The target is a MoaD/ThiS family protein from a Sphingobacteriaceae bacterium, and the sequence used may be only one domain of it. Proteins of this family are small sulfur carriers with a ubiquitin-like fold.

Target sequence: MEDIRIDLYGVLAEIAGKQQLIYSNIKDIHSLKKKVNTNFPEMDAYNYIIAINNMIVHENVQIPLGSSIALMPPFSGG

The binder was an antibody Fv, with a heavy chain (HC) and a light chain (LC), each numbered sequentially from its first residue.

Starting design, the first reference: VH: EVQLQQSGPGLVKPSQTLSLTCAISGDSFSNTNVDWNWIRQSPSRGLEWLGRTAYRAFVLNDYAVSVKSRITINPDTSKNQFSLQLNSVTPEDTAVYYCARLYIMSRYGIVINLYDVWGQGTMVTVSS VL: QAVVTQPASVSGSPGQSITISCTGTSSKIGDLDYVSWYQQHPGKAPKLIIYETSKRPSGISYRFSGSKSGNTASLTISGLQAEDEANYYCSSDYVPGSFGGGTKVTVL

In silico complex, binder last:
């Protein structure tokens, strides 16, 4: 099963103490959110925005293999 | 070959705004495997990361806590450039300013980060 | 504050080998993650010479090698030459924007 890289921005990177995460066996956005929020409970409070391959996603979709994923606070930058 | 070319004035008066530009050639600002950074260097603080900008569906920025209240990084995607503005400068902001590309590789459950391309540097002196 | 620390200076004679250490300072690092090393000659931008702790980019001499043991990474320069006189910086992939304080290498 392929790994996915998750880029973190703003307060999310601060919470994780890293600018990227790498997870395996993540097939869709729901699973991604569950894994991230379990490992970093403080992130759940931010209602963060998710982008797959430079496209913002608002619903549960499958994550294609080799995807680039970014998690962002609702107002990025900082 | 990826290159970063810097431009901007080298002398800024205290309380004014420092402005620099970094032009990207051989890569696109929207490359999802990189972040675009400003880093400065002074004898007292060594290499000091100031912030990053990236494109991930939209423009994203992160800034170092030490300068967060005064810094703005603005990409200009039509010119394939990104700029630095640092407001309200003091002599402590005197430094050589670099732009740099952080290349992000992932493989076999790990992520590797490297600053593989640097601009030529701009010496900025903050003085009356 | 720095995530890693380095000695301020290291010196050696031409032809000798020298080693520069890079040691993690934060409990969040645990064992030091992957490390990159940068060479900087006076008046020049830093140049990547080692990434992923031990790998050389294209064009970097075999005389530069990197290793890691526990919480300390090492850059070794063998066959020391005059052009190796420069400042050397390490950065941990844990916080890629946090550089060590730098080590000045002097060739005697």
């Amino acid at each position: 099963m392929e790994d996915i890289r998750i880029d973190l921005y703003g307060v999310l990177a601060e919470i994780a103490g890293k600018q990227q995460l790498i997870y395996s066996n993540i097939k869709d956005i729901h699973s991604l959110k569950k894994k991230v929020n379990t490992n970093f409970p403080e992130m759940d409070a931010y209602n963060y925005i998710i982008a797959i391959n430079n496209m913002i996603v608002h619903e549960n979709v499958q994550i294609p293999l080799g995807s680039s994923i970014a998690l962002m606070p609702p107002f990025s930058g900082g | 070959e990826v290159q970063l070319q810097q431009s901007g004035p080298g002398l800024v008066k205290p309380s004014q705004t420092l402005s620099l530009t970094c032009a990207i050639s051989g890569d696109s600002f929207s490359n999802t495997n990189v972040d675009w950074n400003w880093i400065r260097q002074s004898p007292s603080r060594g290499l000091e990361w100031l912030g990053r900008t990236a494109y991930r569906a939209f423009v994203l920025n992160d800034y170092a806590v030490s300068v967060k209240s005064r810094i703005t990084i603005n990409p200009d995607t039509s010119k394939n450039q990104f700029s630095l503005q640092l407001n309200s400068v003091t002599p402590e902001d005197t430094a050589v300013y670099y732009c740099a590309r952080l290349y992000i590789m992932s493989r076999y459950g790990i992520v590797i980060n490297l600053y593989d391309v640097w601009g030529q540097g701009t010496m900025v002196t903050v003085s009356s | 504050q720095a995530v890693v620390t380095q000695p301020a200076s290291v010196s050696g004679s031409p032809g000798q080998s020298i080693t520069i250490s890079c040691t993690g300072t934060s409990s969040k690092i645990g064992d030091l993650d992957y490390v990159s090393w940068y060479q900087q000659h006076p008046g020049k931008a830093p140049k990547l010479i080692i990434y992923e702790t031990s790998k050389r980019p294209s064009g970097i001499s075999y005389r530069f090698s990197g290793s890691k043991s526990g919480n300390t990474a090492s850059l070794t320069i063998s066959g020391l030459q005059a052009e190796d006189e420069a400042n050397y910086y390490c950065s941990s992939d844990y916080v890629p924007g946090s550089f060590g304080g730098g080590t000045k290498v002097t060739v005697l």

All structures and effects described here came from prediction models, not measurements, and real binding may differ.

The modelled site combined charged, polar and greasy surface. Target R5, D7 and L8 lay on one strand and Q20 and I22 on another, with Y9, K18 and Q19 in nearby loops. A loop at N54, M55 and I56 and a strand residue, M72, completed it. The HC made most of the contacts: CDR-H2 spanned Y9, N54 and M72, while CDR-H3 covered R5, Q20 and I22. The LC touched only K18 and Q19.

## Candidate 1: LC P96->Q

LC P96, in CDR-L3, rested against target Q19. The mutation replaced its compact, rigid ring with a longer, flexible, polar side chain.

This was a poorer predicted binder, and the reference stayed as it was. The model did not place Q96 reliably, so its contacts are unknown. A flexible chain may have settled less well against Q19 than proline did.

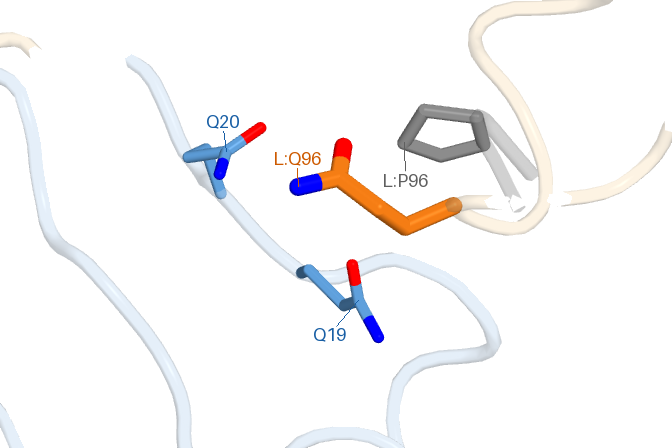
LC P96->Q near target Q19 and Q20, with the old side chain in gray, the new one in orange and the target in blue. Here and below, any dashes link polar atoms that lie close in one sampled model; the discussion ignores those that don't recur across predictions.

## Candidate 2: HC A54->P + HC F58->V

Both positions were in CDR-H2. HC A54 sat against target Y9, and HC F58 reached the hydrophobic residues I49, I56 and M72.

The pair was computed to be strongly unfavorable and was not kept. Neither new residue had a trustworthy position. Valine is much smaller than phenylalanine and may have left the hydrophobic patch poorly filled, but the two effects cannot be separated.

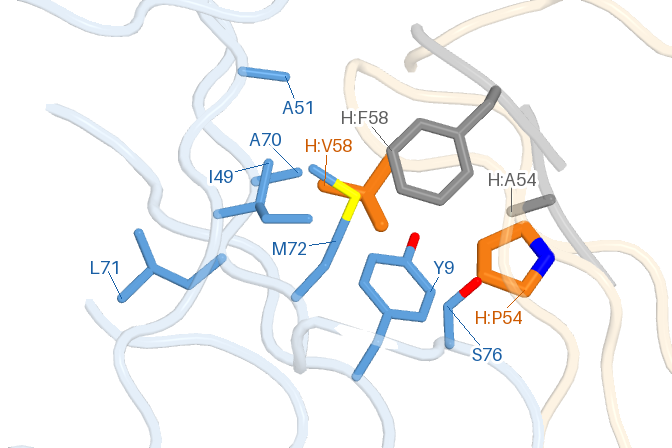
HC A54->P and F58->V laid onto the earlier design's pose, near target Y9, I49 and M72.

## Candidate 3: HC A57->Y + HC S106->W

HC A57, in CDR-H2, made a backbone H-bond to target N54 and touched N54 and M55. HC S106, in CDR-H3, lay against target R5. Both small residues became large aromatic ones.

The model predicted a large loss, so the reference did not change. No dependable contacts were available for Y57 or W106. Crowding is the likely cause, at one position or both.

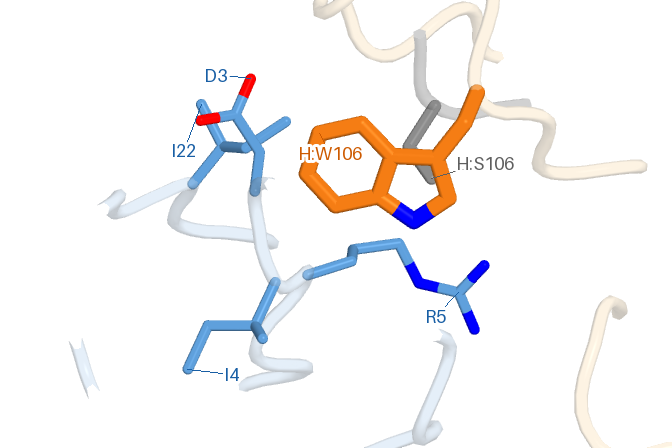
HC S106->W laid onto the earlier design's pose, near target D3, R5 and I22.

## Candidate 4: HC Y108->H + HC V111->T

These were two CDR-H3 positions. HC Y108 only grazed target D3, while HC V111 contacted Q20 and I22. Threonine is close to valine in size but carries a polar hydroxyl.

The double mutant was expected to reduce affinity, and the reference was retained. The new contacts could not be resolved. Placing a polar group near I22 may have cost some hydrophobic contact, though Y108->H could equally have contributed.

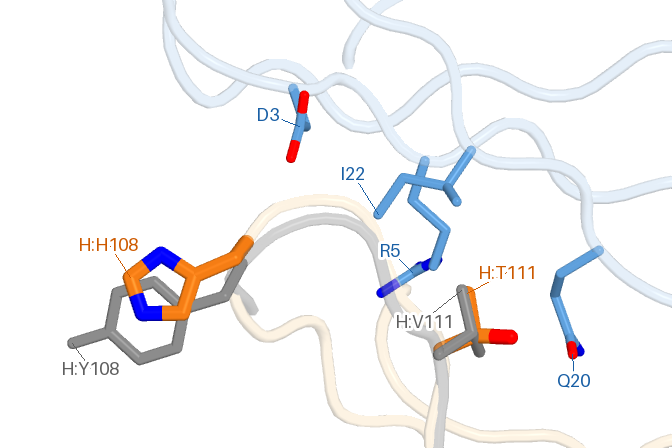
HC Y108->H and V111->T laid onto the earlier design's pose, near target D3, Q20 and I22.

## Candidate 5: HC R52->K + HC Y55->L

HC R52, in CDR-H2, used its side chain to H-bond to the backbone of target L8 and to Q19, and it also lay against Y9 and Q19. HC Y55, in the same loop, covered target N54. Lysine kept the positive charge of R52, while leucine removed the aromatic ring of Y55.

A predicted loss followed, and the mutations were dropped. The model was unsure where K52 and L55 sat. Lysine has fewer H-bonding groups than arginine, which may explain part of the result, but Y55->L was not isolated.

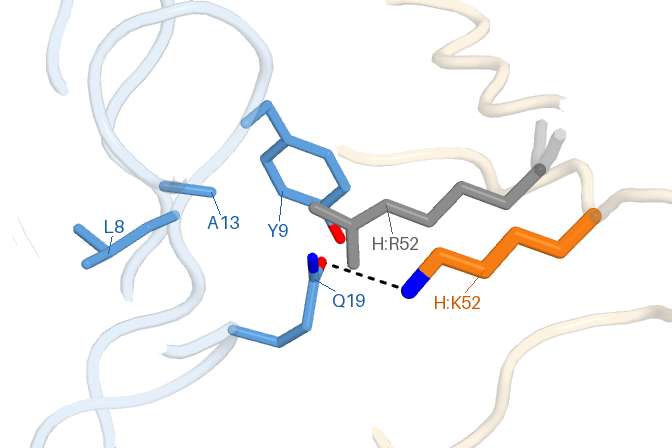
HC R52->K near target L8, Y9, A13 and Q19.

## Candidate 6: HC V111->I + LC V95->S

HC V111 still contacted target Q20 and I22. LC V95, in CDR-L3, came only marginally near G17. One mutation enlarged a hydrophobic side chain, and the other made a hydrophobic residue small and polar.

Predicted affinity was essentially unchanged, and the reference was kept. I111 now touched R5, Q20, L21 and I22, and S95 touched K18 and Q19. Elsewhere, the salt bridge between HC K68 and target E14 disappeared. The added contacts may have been offset by that loss.

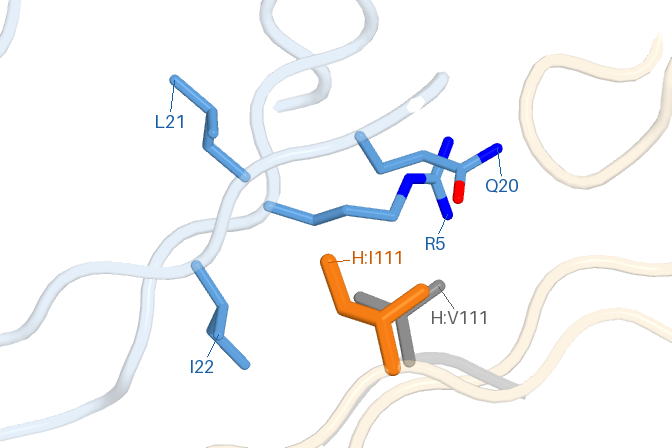
HC V111->I near target R5, Q20, L21 and I22.

## Candidate 7: HC R52->I + HC A57->Q

HC R52 made its H-bonds to the L8 backbone and Q19, and HC A57 its backbone H-bond to N54. Isoleucine cannot H-bond through its side chain, and glutamine is much bulkier than alanine.

Computed binding fell sharply, so neither mutation was carried forward. There was no reliable view of the new side chains. Loss of the R52 H-bonds is a plausible contributor, but the bulkier residue at 57 may also have mattered.

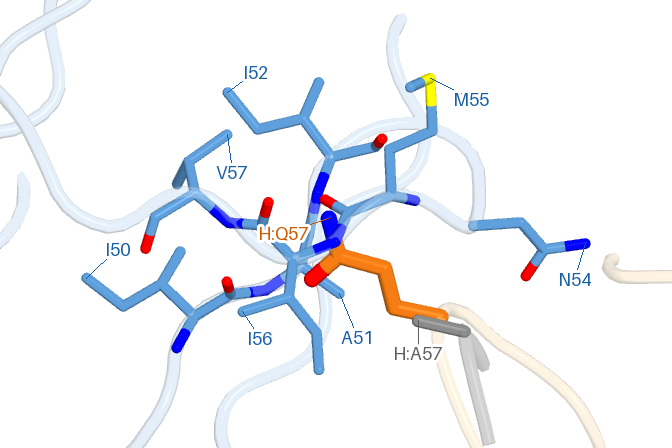
HC A57->Q laid onto the earlier design's pose, near target N54, M55 and I56.

## Candidate 8: HC A54->E + HC L60->Q

HC A54 contacted target Y9, and HC L60, also in CDR-H2, contacted Y9 and M72. The mutations put a negative charge at the first position and a polar amide at the second.

This was a far poorer predicted binder, and the reference stood. Positions for E54 and Q60 were too uncertain to interpret. Both mutations replaced nonpolar side chains with polar ones, which probably suited this surface less well, but their shares are unknown.

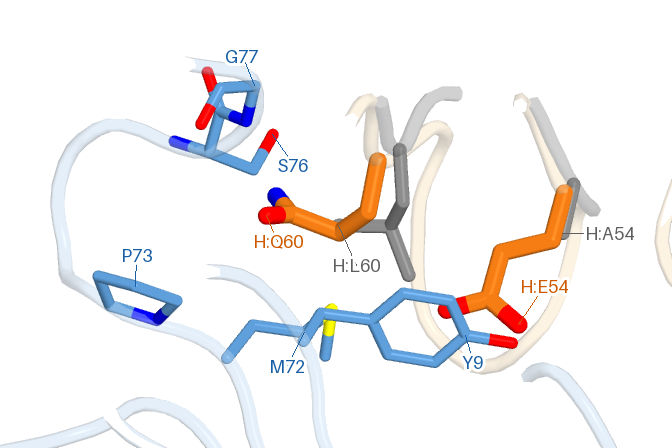
HC A54->E and L60->Q laid onto the earlier design's pose, near target Y9 and M72.

## Candidate 9: HC S106->T + LC Y34->G

HC S106 lay against target R5. LC Y34, in CDR-L1, had no steady contact with the target. Threonine added a methyl group at 106, and glycine removed the whole side chain at 34.

The combination gave a predicted gain and became the new reference. T106 now touched I22, while G34 remained clear of the target. The extra methyl group may have helped by meeting I22, but the contribution of Y34->G was not isolated.

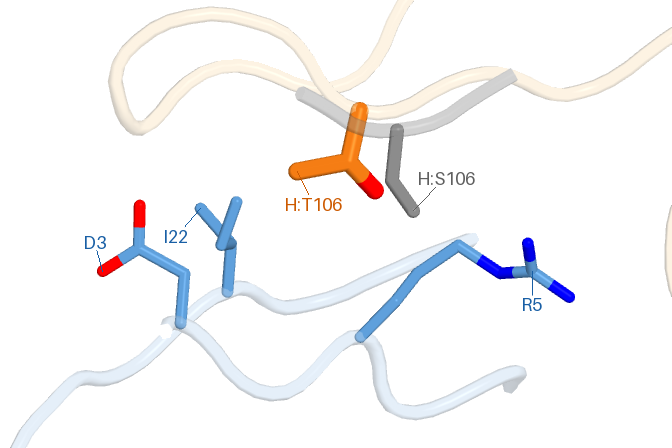
HC S106->T near target D3, R5 and I22.

## Candidate 10: HC Y55->N

This mutation was tested alone on the updated reference. HC Y55 covered target N54, and asparagine replaced its broad aromatic ring with a short polar side chain.

It was computed to be highly unfavorable, leaving the reference in place. N55 could not be placed with confidence. The tyrosine ring probably provided contact area over N54 that asparagine was too small to replace.

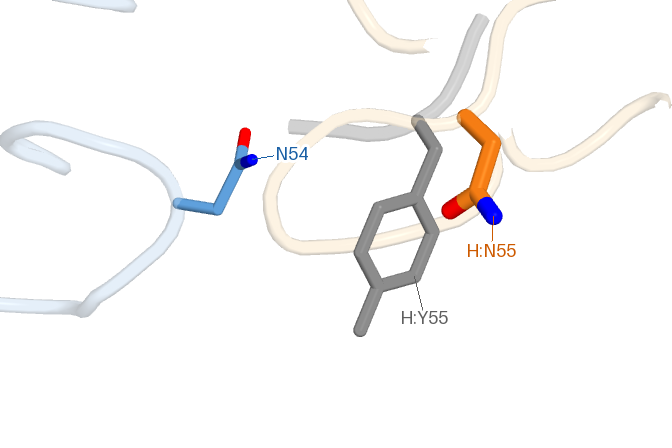
HC Y55->N near target N54.

## Candidate 11: HC Y55->L + HC V111->L

HC Y55 again covered N54. In the updated reference, HC V111 contacted target R5, Q20 and I22. Leucine is hydrophobic at both positions but has no aromatic ring.

Affinity was expected to drop by a large margin, and the pair was rejected. The contacts of both leucines remained unclear. Loss of the ring at 55 would fit the result for Y55->N, but V111->L may have added to the damage.

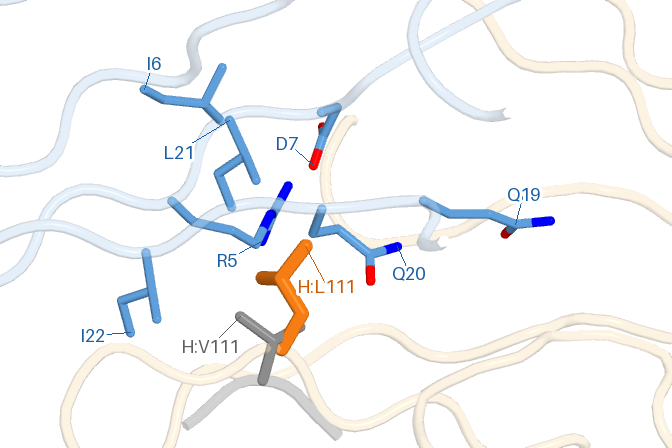
HC V111->L laid onto the earlier design's pose, near target R5, Q20 and I22.

## Candidate 12: LC P96->S

LC P96 still rested against target Q19. Serine is smaller, polar and less rigid.

The result was a predicted loss, with no change of reference. S96 had no steady contact with the target. HC T106 gained contact with R5, but HC T32 lost S68, HC R52 lost its H-bond to Q19, and HC V111 lost R5. As with glutamine, a more flexible polar residue may have supported this edge less well than proline.

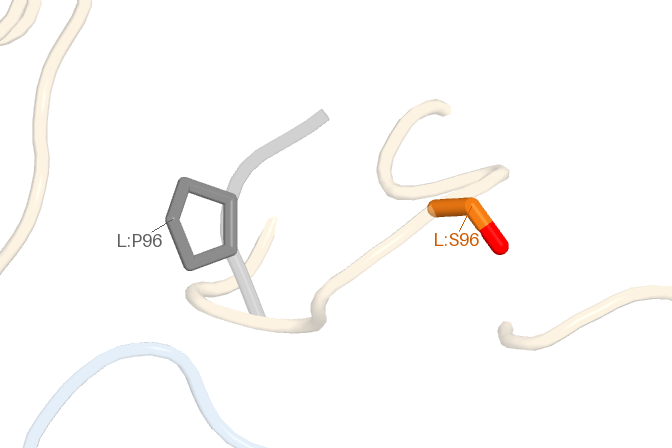
LC P96->S, with the old binder laid onto the new pose and no target residue close enough to be drawn.

## Candidate 13: HC R52->F + HC A54->T

HC R52 H-bonded to the L8 backbone and Q19, and HC A54 sat against Y9. Phenylalanine kept bulk at 52 but lost the charge and H-bonding groups, while threonine made position 54 larger and more polar.

The model put this candidate far below the reference, which was unchanged. It gave no firm placement for F52 or T54. Missing H-bonds at 52 are a reasonable explanation, though A54->T may have contributed.

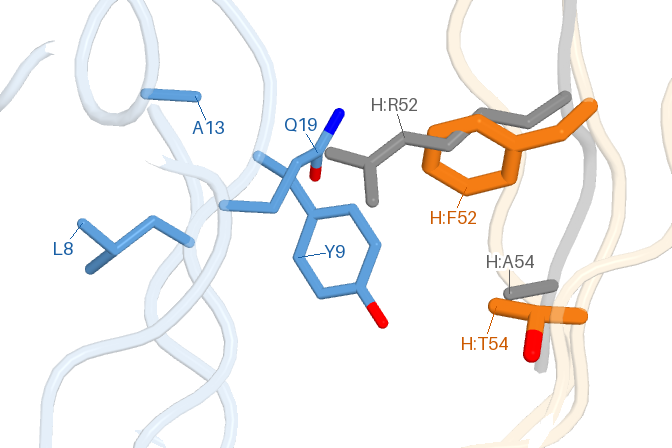
HC R52->F and A54->T near target L8, Y9, A13 and Q19.

## Candidate 14: HC S30->T + LC V95->L

HC S30, in CDR-H1, made marginal contact with target N54, as LC V95 did with G17. Each mutation slightly enlarged the side chain.

Together they made a better predicted binder, which became the reference. Both new residues still made only marginal contact. Elsewhere, HC R56 gained an H-bond to Y9 and HC T106 regained contact with R5. Those changes may have contributed, but the contacts do not show which mutation mattered.

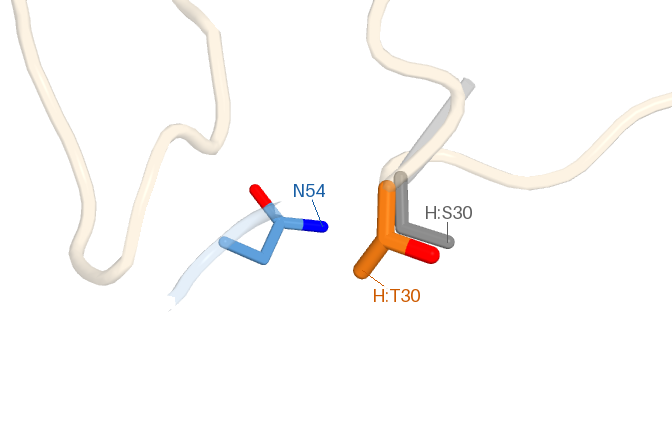
HC S30->T near target N54.

## Candidate 15: HC F58->M

HC F58 contacted target I56 and M72 in the current reference. Methionine exchanged the flat aromatic ring for a flexible, still hydrophobic chain.

This single mutation was expected to enhance affinity, and it was carried forward. M58 touched the same two residues, so the contacts do not explain the gain. The flexible chain may simply have fitted the patch better.

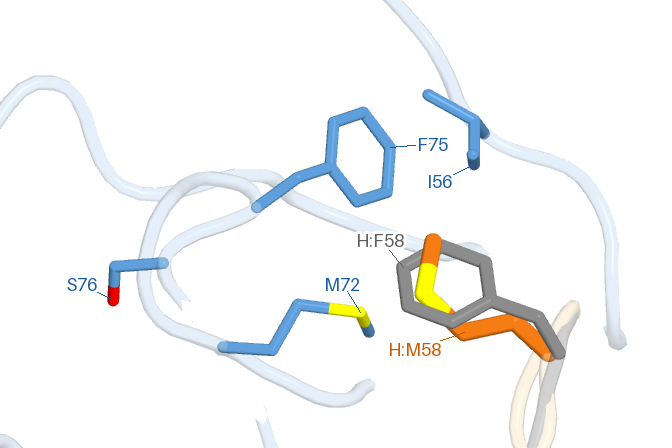
HC F58->M near target I56, M72, F75 and S76.

## Candidate 16: HC I104->W + HC V111->Y

HC I104, in CDR-H3, made a backbone H-bond to target R5 and touched R5 and Q20. HC V111 contacted R5, Q20 and I22. Both aliphatic residues became bulky aromatics.

A large predicted loss resulted, and the reference was kept. The new poses were not dependable. Two much larger side chains probably crowded this part of the site, but either could have been responsible.

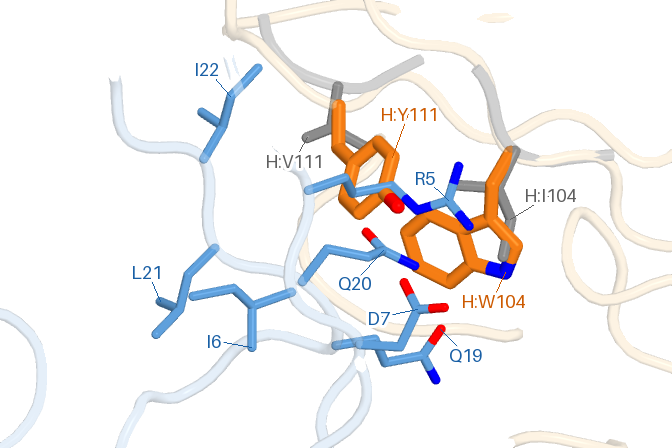
HC I104->W and V111->Y laid onto the earlier design's pose, near target R5, Q20 and I22.

## The final design

The best predicted design was the reference from Candidate 15. It carried HC S30->T, F58->M and S106->T with LC Y34->G and V95->L, and was computed to be far better than the starting design.

Final design: VH: EVQLQQSGPGLVKPSQTLSLTCAISGDSFTNTNVDWNWIRQSPSRGLEWLGRTAYRAMVLNDYAVSVKSRITINPDTSKNQFSLQLNSVTPEDTAVYYCARLYIMTRYGIVINLYDVWGQGTMVTVSS VL: QAVVTQPASVSGSPGQSITISCTGTSSKIGDLDGVSWYQQHPGKAPKLIIYETSKRPSGISYRFSGSKSGNTASLTISGLQAEDEANYYCSSDYLPGSFGGGTKVTVL

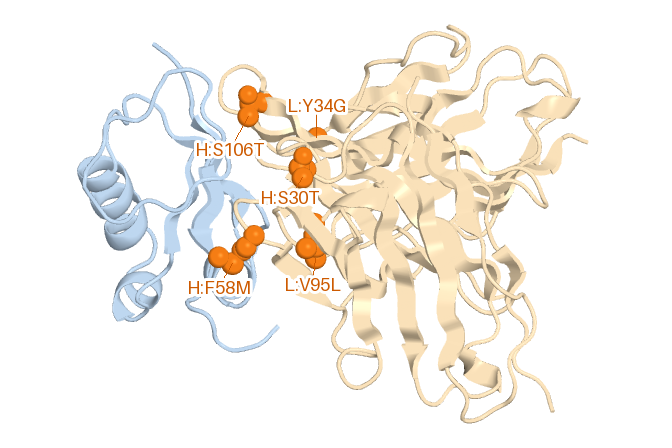
The whole final complex, with the target in pale blue, the binder in pale orange and the changed side chains as orange spheres.

## What this target wants from a binder

The predictions favored a heavy chain that matched each part of the site with a different chemistry. In CDR-H2, they favored arginine at HC 52, where its side chain H-bonded to the L8 backbone. Lysine, isoleucine and phenylalanine all appeared in poorer candidates, though always with a second mutation. Tyrosine was favored at HC 55, over N54. Asparagine alone was much worse, and leucine appeared only in losing pairs.

HC 58 favored a sizeable hydrophobic side chain against I56 and M72. Methionine alone improved on phenylalanine, while the smaller valine was tested only in a losing pair. Small alanines were favored at HC 54 and 57, and leucine at HC 60, but every test of these positions was a double mutation, so that advice is tentative.

In CDR-H3, HC 111 favored valine near R5, Q20 and I22. Isoleucine was tolerated in a neutral pair, whereas threonine, leucine and tyrosine came in losing ones. Threonine at HC 106 was part of an improved pair, while tryptophan there was part of a much poorer one.

On the light chain, proline at LC 96 was favored over both glutamine and serine, each tested alone, even though its contact with Q19 was absent from the final interface. Overall, the predictions advised against giving up the arginine at HC 52 or the aromatic ring at HC 55, and against forcing large aromatics into CDR-H3.